# Designing a nanobody against a DUF4232 domain-containing protein

Our target is a DUF4232 domain-containing protein from Jatrophihabitans sp.

Target sequence: MSRVSGCATSALTVAALRGSGAAGHQYAFLQFTNKSAKQCSLTGFPGVQLLRGGVLLGKPAARANKPATTVQLAPGRSATARLVGDSTCNAEKSDSIQIYPPNRTEKVVVPLSIRGCPLTIDPVIPS

Starting nanobody: DVQLQASGGGSVQAGGSLRLSCVASQNISDDNLMGWYRQVPGSQRERVALIQEGFTLYAGSVEGRFTISRDNAKNSIYLQMNNLKPEDSAVYYCRAYIGKLYWGQGTQVTVSS

Modelled complex:
Amino acid sequence: MSRVSGCATSALTVAALRGSGAAGHQYAFLQFTNKSAKQCSLTGFPGVQLLRGGVLLGKPAARANKPATTVQLAPGRSATARLVGDSTCNAEKSDSIQIYPPNRTEKVVVPLSIRGCPLTIDPVIPS
Amino acid sequence: DVQLQASGGGSVQAGGSLRLSCVASQNISDDNLMGWYRQVPGSQRERVALIQEGFTLYAGSVEGRFTISRDNAKNSIYLQMNNLKPEDSAVYYCRAYIGKLYWGQGTQVTVSS
Repeated sequence: MSRVSGCATSALTVAALRGSGAAGHQYAFLQFTNKSAKQCSLTGFPGVQLLRGGVLLGKPAARANKPATTVQLAPGRSATARLVGDSTCNAEKSDSIQIYPPNRTEKVVVPLSIRGCPLTIDPVIPS
Repeated sequence: DVQLQASGGGSVQAGGSLRLSCVASQNISDDNLMGWYRQVPGSQRERVALIQEGFTLYAGSVEGRFTISRDNAKNSIYLQMNNLKPEDSAVYYCRAYIGKLYWGQGTQVTVSS
């Protein structure tokens, strides 16, 4: 039986979907969709860093204190990771976010407008 | 293991409303990511709404018409569906991530024009 490989960044469509929440908080769900023809897996935490005008904004998101999980993605299936933070700091808003899928060094940059306040990233779970 | 029991489906004319309920067999907390998905025969299940710690996300096709909510004291989530359209007809499944992924059995919603 062939071992299920980790999803290369190039096998994924990556999106950041801003959600609604209580005042003083901001969050997004990062969605990773397997656009390839083969099953692949994602394990653990995405790396994320906000940008404004192509320049780093704030610090990389800290990992939440939650156990890593492995998500198996058949073609067309998705995993999600929640990005959460306080929105009450005085930082500027981002215009994009760079996202490294778990255990990958190649990134994707997608639109996201949230304040450059400290952020926490959850591990991936099935979407 | 957690069991999820979905209910509240039925038949309604376009423009009408329905409220779906999903009861978990164990206590739920705000940190549990929960939601509603739907499936039309021959298609993949699609995400309708998610809720976690009071934060919500909706599919674009239902935003403004559907509202997800959670009542931890009743171990339940709900989906209030207003201004229903024929394209909302589907089997609706509740789903919860509580250490691992659980699905309910589904409840049929049928919207007639």

Every structure and binding outcome here is computed, and none has been measured.

## 1. T56S

We begin with T56S, numbering straight along the nanobody chain, and its status is a drop in predicted affinity from the starting design. Our Thr56, in CDR2, uses its backbone to hydrogen bond with the target's Ser20 and Tyr27. Serine could in principle do the same, yet the complex can no longer be placed with confidence. The contacts don't tell us why one methyl group matters, and we keep threonine.

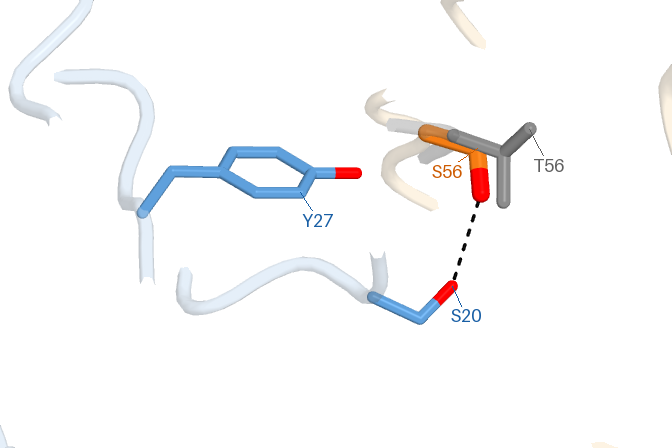
T56S near the target's Ser20 and Tyr27, with the old side chain in gray, the new one in orange and target residues in blue. Throughout, dashed lines are the polar contacts of just the one model drawn; the discussion ignores those that don't recur across predictions.

## 2. E53Y

Modeling suggests that with E53Y the nanobody loses affinity. Our Glu53, also in CDR2, forms a salt bridge with the target's Arg82. Tyrosine replaces that negative charge with a bulky neutral ring, and no reliable binding arrangement emerges. Losing the charge pairing is a plausible cause, so glutamate stays.

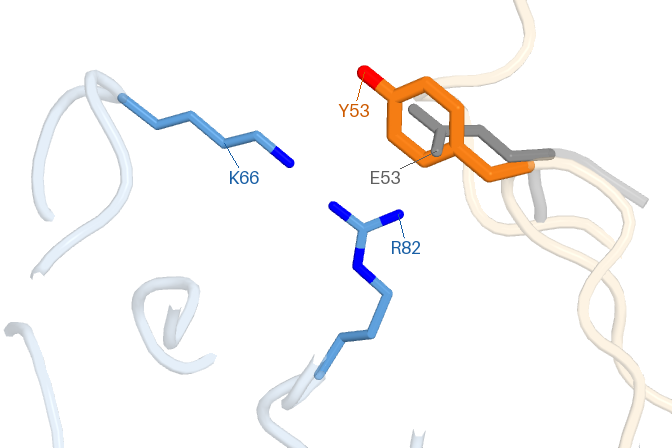
E53Y beside the target's Lys66 and Arg82.

## 3. F55Y + T56R

As for F55Y + T56R, the nanobody is predicted to bind about as well as before. Our Phe55, in CDR2, rests against the target's Ser20, Gly21, His25, Tyr27 and Val84. Tyrosine keeps the last three and reaches Arg82, which our Glu53 now also leans on. Our Arg56 holds the backbone bond to the target's Tyr27 but lets go of Ser20. So threonine is not indispensable, at least in this pairing, but we carry neither change forward.

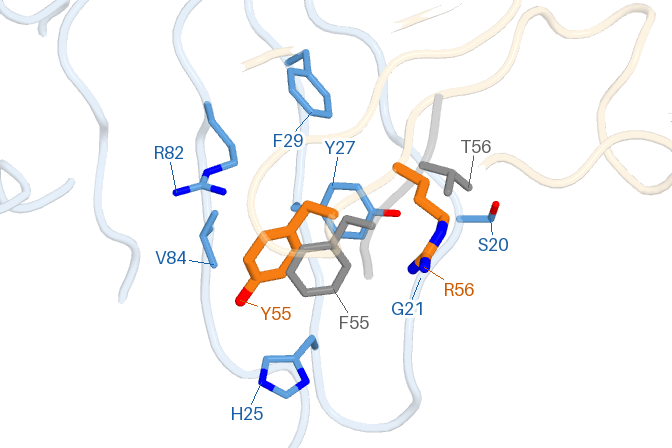
F55Y + T56R among the target's Ser20, His25, Tyr27, Arg82 and Val84.

## 4. E53A + L57A

Following E53A + L57A, predicted binding is reduced. Our Leu57, in CDR2, lies on a hydrophobic patch formed by the target's Leu17 and Phe29. The alanines strip away both that cover and our salt bridge to the target's Arg82, leaving the binding geometry uncertain. Either loss could be responsible, and we stay with the starting design.

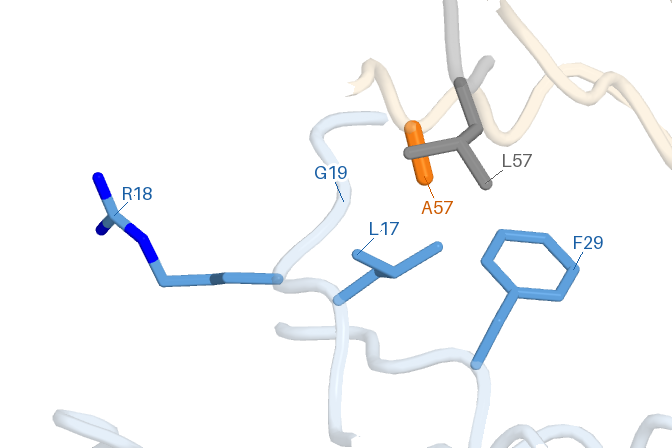
L57A near the target's Leu17, Arg18, Gly19 and Phe29.

## 5. F55D

The status of F55D is a large improvement in predicted affinity. Look at what surrounds this position: the target offers aromatic surfaces, but also the polar ring of His25 and the positive charge of Arg82. Phenylalanine can only lie against such neighbors. Aspartate hydrogen bonds to His25 and makes a salt bridge with Arg82, while still fitting against Tyr27 and adding Phe29.

We give up contact with the target's Ser20, Gly21 and Val84, including the backbone bond from our Thr56 to Ser20, while our Glu53 settles against Arg82. The likely lesson is that matching charge and hydrogen bonding is worth more here than a large hydrophobic ring. This variant becomes the working design.

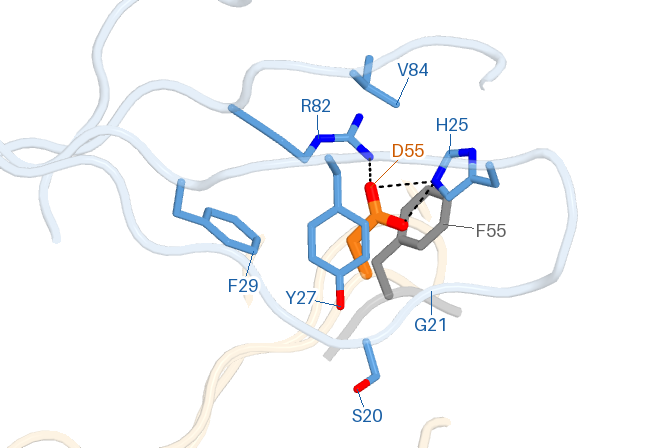
F55D among the target's Ser20, His25, Tyr27, Phe29, Arg82 and Val84.

## 6. Q52L + Y97F

With Q52L + Y97F, modeling suggests that the nanobody retains its affinity. Our Gln52, in CDR2, lies against the target's Arg82 and hydrogen bonds to it through both side chain and backbone. Leucine gives up the side-chain bond but gains the target's Phe29, perhaps an even trade.

In CDR3, our Phe97 covers the target's Ile125 and Pro126 just as tyrosine does, so the hydroxyl looks dispensable. Our Glu53 also pairs with the target's Lys66, and our Arg95 rests on Ser127. With no net gain, the working design stands.

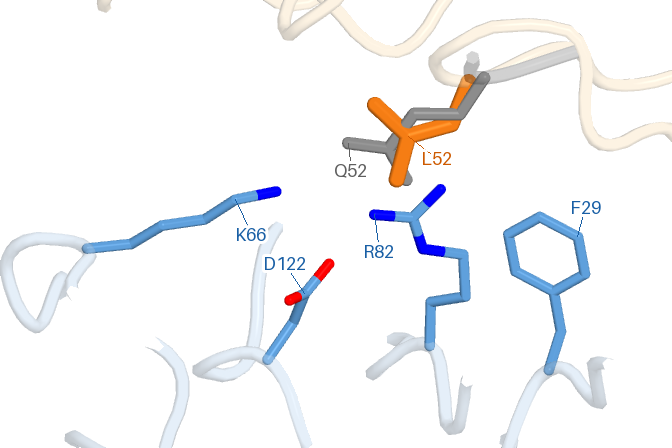
Q52L near the target's Phe29, Lys66, Arg82 and Asp122.

## 7. Q52F

As for Q52F, expected binding ends up about where it was. The ring lies against the target's Phe29 and Arg82, but glutamine's hydrogen bonds to Arg82 are gone. Our Glu53 gains a salt bridge with the target's Lys66, while our Arg95 loses its bond to the backbone of Pro126. Gains and losses seem to cancel, and we keep glutamine for now.

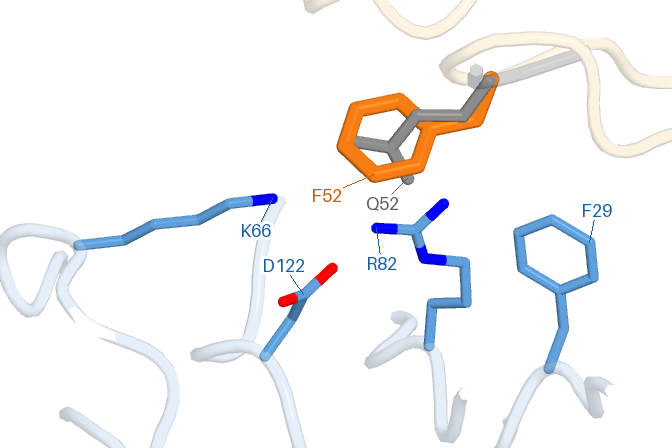
Q52F near the target's Phe29, Lys66, Arg82 and Asp122.

## 8. Q52W

Following Q52W, predicted binding is sharply reduced. Tryptophan touches the target's Phe29, Ala81, Arg82, Asp122 and Ile125, and the backbone bond to Arg82 survives. That sounds attractive, so the contacts alone don't explain the result. Perhaps the double ring crowds a space that accommodates leucine or phenylalanine. Touching more of the target is no guarantee of a better fit, and we set this change aside.

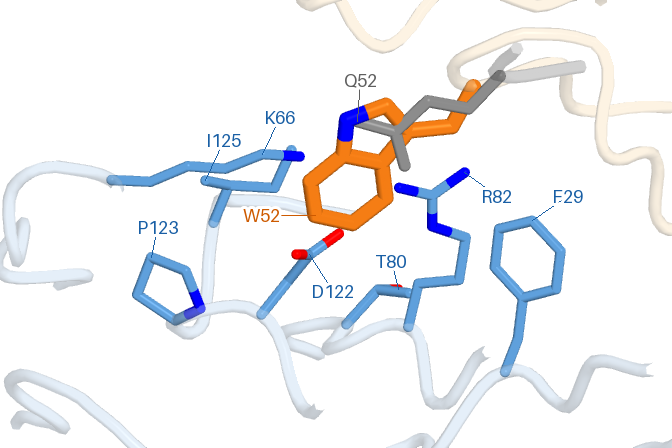
Q52W among the target's Phe29, Lys66, Arg82, Asp122 and Ile125.

## 9. Q52R + D55V

The status of Q52R + D55V is a steep fall in predicted affinity. Our Arg52 finds a salt bridge with the target's Asp122 and touches Ile125, but it leaves Arg82 and brings positive charge close to Lys66. Our Val55 still lies on the target's Tyr27, Phe29 and Arg82, but cannot make aspartate's hydrogen bond to His25 or its salt bridge.

The neighbors adjust too: our Thr56 switches its backbone bond from the target's Tyr27 to Ser20, and our Glu53 pairs with Lys66 while approaching the like-charged Asp122. Both changes plausibly weaken the charge match, though we can't divide the blame. We keep neither.

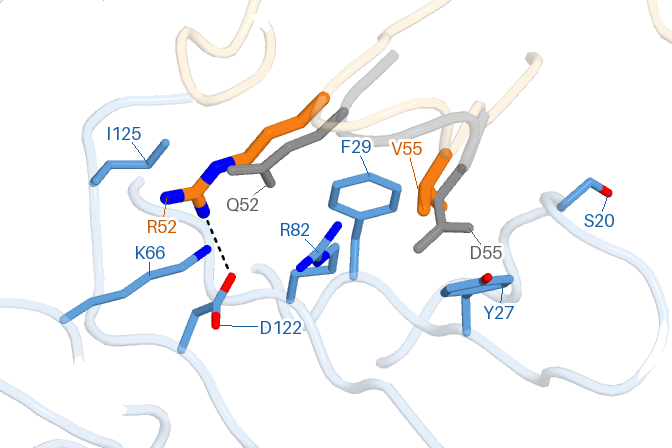
Q52R + D55V among the target's Tyr27, Phe29, Lys66, Arg82 and Asp122.

## 10. E53W + D55L

Modeling suggests that with E53W + D55L the nanobody loses much of its affinity. Our Glu53 and Asp55 both sit against the target's Arg82. With hydrophobic side chains in place of both acids, there is no dependable model of the complex. That fits a site that prefers negative charge, although added bulk could also contribute. Both acids stay.

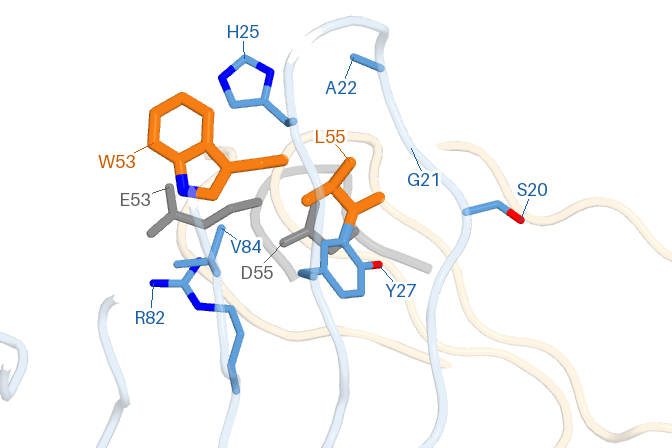
E53W + D55L near the target's Ser20, His25, Tyr27, Arg82 and Val84.

## 11. D31E + Q52F

As for D31E + Q52F, the nanobody is predicted to bind better. Our Asp31, in CDR1, forms a salt bridge with the target's Lys66, whereas the longer Glu31 makes no lasting contact. Our Glu53 takes up Lys66 instead and also pairs with Arg82, despite coming close to the target's Asp122.

Meanwhile, our Phe52 trades glutamine's hydrogen bonds for contact with the target's Phe29, Arg82 and Ile125. Our Leu50 joins it on Phe29, and our Arg95 loses its bond to the Pro126 backbone.

Remember that Q52F alone makes little difference, and we haven't seen D31E alone. Releasing Lys66 may let CDR2 settle more snugly, but that is an inference, and the credit goes to the pair. Both changes join F55D in the working design.

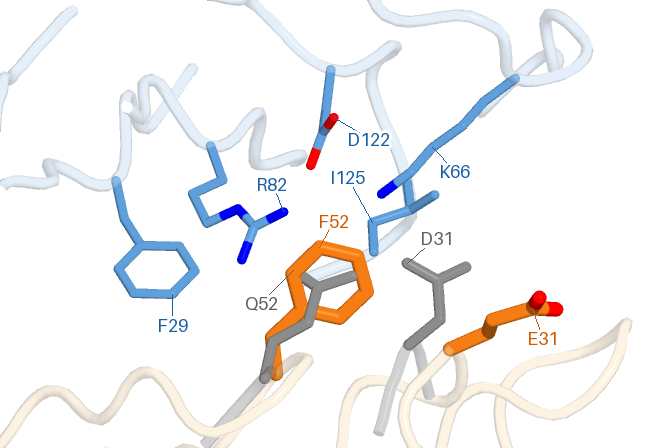
D31E + Q52F with the target's Phe29, Lys66, Arg82, Asp122 and Ile125.

## 12. E53W + L57M

Following E53W + L57M, computed binding is greatly reduced. Tryptophan removes the acid that now bridges the target's Lys66 and Arg82, and methionine alters our cover over its Leu17 and Phe29. The nanobody finds no convincing placement. This variant alone can't separate the two effects, and the working design stays as it is.

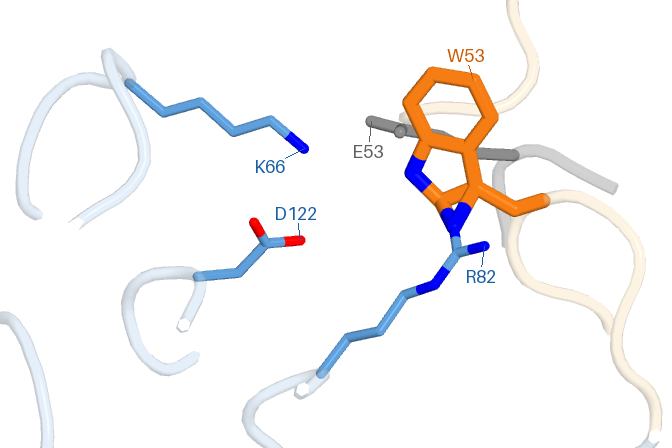
E53W near the target's Lys66, Arg82 and Asp122.

## 13. L57M

The status of L57M on its own is a large loss of predicted affinity. Methionine still reaches the target's Leu17 and Phe29, but our Leu50 slips off Phe29. That is a small visible difference for so large an effect. Possibly leucine's compact, branched shape organizes this patch in a way a flexible chain cannot. We keep leucine.

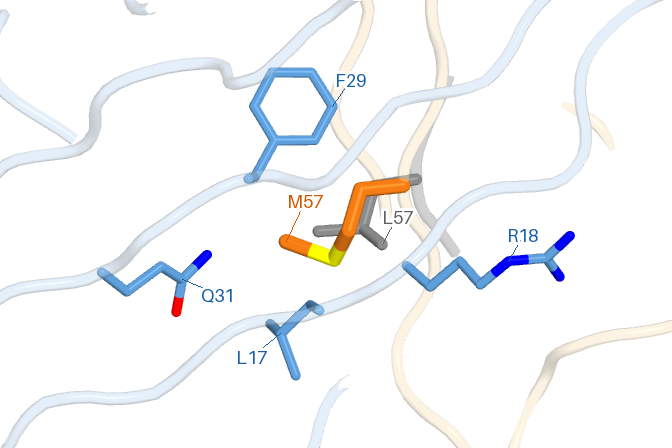
L57M near the target's Leu17, Arg18, Phe29 and Gln31.

## 14. E53W

With E53W alone, modeling suggests a severe loss of affinity, and the complex has no well-defined arrangement. So each half of variant 12 is damaging by itself. Tryptophan does remove the repulsion from the target's Asp122, but the salt bridges to Lys66 and Arg82 appear to matter much more. Glutamate stays.

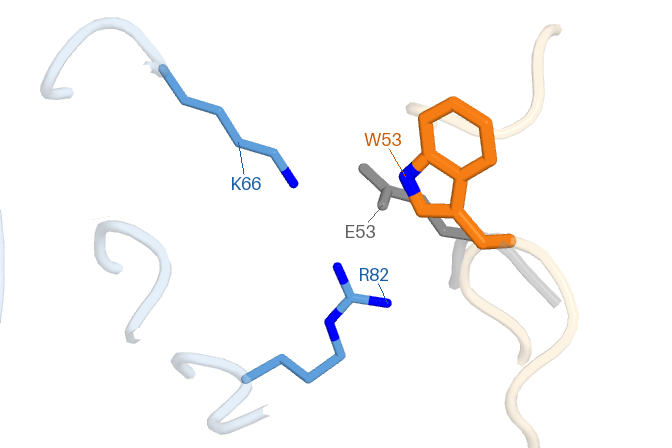
E53W beside the target's Lys66 and Arg82, with the variant overlaid on the working design.

## 15. D55F

As for D55F, the nanobody is expected to bind far worse. Restoring the original phenylalanine removes our hydrogen bond to the target's His25 and this position's salt bridge to Arg82. The placement becomes uncertain, even though the starting design docks with this same residue, so the changes at 31 and 52 may have increased our reliance on aspartate. We retain Asp55.

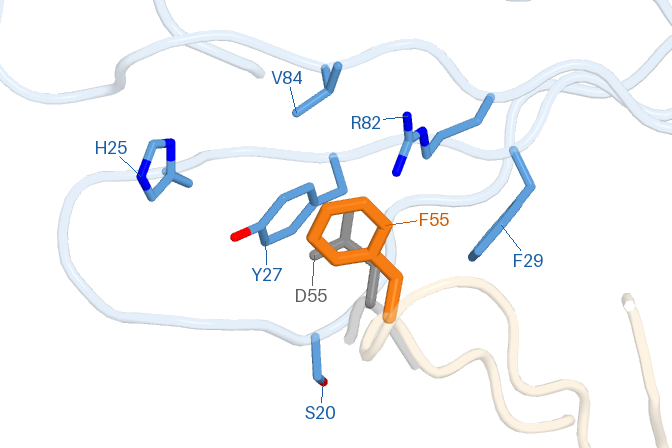
D55F among the target's Ser20, His25, Tyr27, Phe29, Arg82 and Val84.

## 16. L57N

Following L57N, predicted binding drops steeply, and no trustworthy complex emerges. Asparagine is roughly leucine's size, but its polar amide is a poor partner for the target's Leu17 and Phe29. Taken with methionine, this suggests that the patch needs both hydrophobicity and a particular shape. Leucine remains.

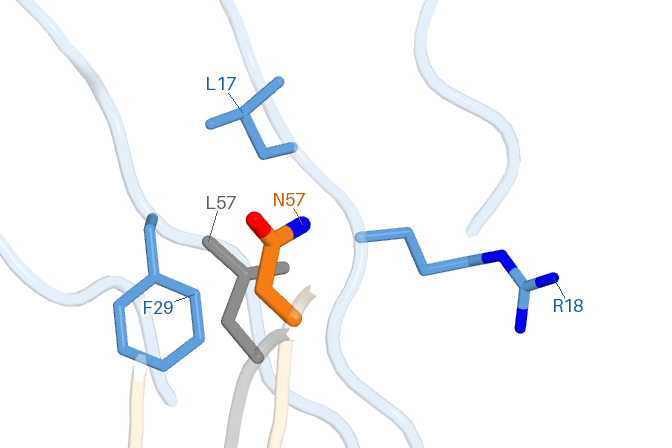
L57N near the target's Leu17, Arg18 and Phe29.

## 17. E53A + L57A

The status of E53A + L57A, now made in the working design, is much lower predicted affinity. As in variant 4, the binding geometry is unresolved. The changes we have adopted apparently cannot make up for losing both our acid beside the target's Lys66 and Arg82 and our leucine on its Leu17 and Phe29. We take neither alanine.

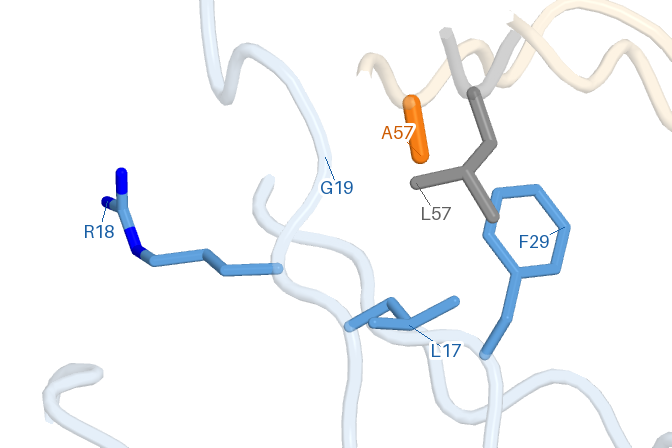
L57A beside the target's Leu17, Arg18, Gly19 and Phe29.

## 18. E53W + I98L

Modeling suggests that with E53W + I98L the nanobody loses a great deal of affinity. Position 98, in CDR3, has no persistent target contact with either side chain. The whole nanobody shifts, and our Trp53 lands on the target's His25 and Tyr27, leaving the salt bridges behind.

Our Asp55 moves its hydrogen bonding from the target's His25 to Ser20, and our Leu50 leaves Phe29. In the framework, our Arg47 loses the target's Gln31 while our Tyr37 gains the backbone of Ser127. Since E53W is so costly alone, it is the likely cause, and we adopt neither change.

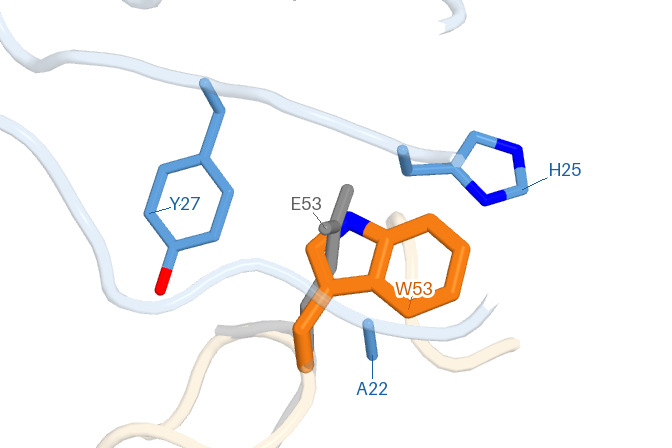
E53W near the target's Ala22, His25 and Tyr27, with the working design overlaid on the variant.

## What this target wants

The best design overall is variant 11, carrying D31E + Q52F + F55D. It is predicted to bind far better than the start, with a confidently modeled interface.

Final nanobody: DVQLQASGGGSVQAGGSLRLSCVASQNISDENLMGWYRQVPGSQRERVALIFEGDTLYAGSVEGRFTISRDNAKNSIYLQMNNLKPEDSAVYYCRAYIGKLYWGQGTQVTVSS

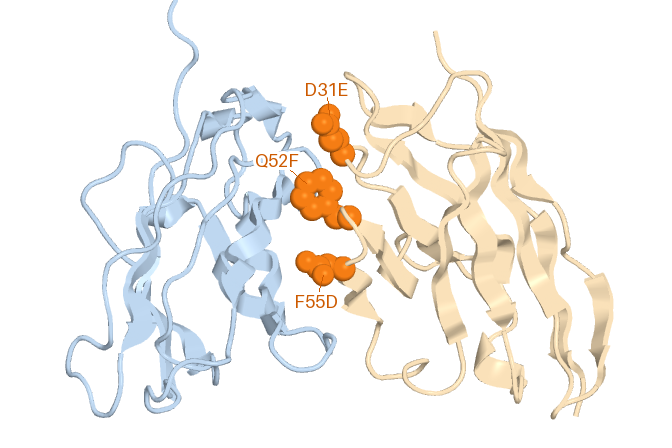
The whole final complex, with the target in pale blue, the nanobody in pale orange and side chains that differ from the start as orange spheres.

The predictions favor an interface carried by CDR2, with acids facing the target's basic residues. Our position 55 does best as aspartate, pairing with the target's Arg82 and hydrogen bonding to His25. Our position 53 does best as glutamate, between its Lys66 and Arg82.

Alongside those charges, they favor closely fitted hydrophobic cover. Keep leucine at 57 on the target's Leu17 and Phe29, supported by our Leu50. Position 52 accepts glutamine or a moderately sized hydrophobic residue, with phenylalanine ahead only in combination with Glu31. Our Thr56 contributes a backbone bond to the target's Tyr27.

Around this core, our Leu33, Tyr97 and Leu101 cover the target's Ile125 and Pro126, our Arg95 rests on Ser127, and our Arg47 bonds to Gln31. These are largely untested, though position 97 appears to accept either tyrosine or phenylalanine.

Finally, the predictions argue against tryptophan at 52, aromatic residues at 53, serine at 56, and methionine or asparagine at 57. Every variant that gives up Glu53 or Asp55 is predicted to bind worse, so preserve those acids first.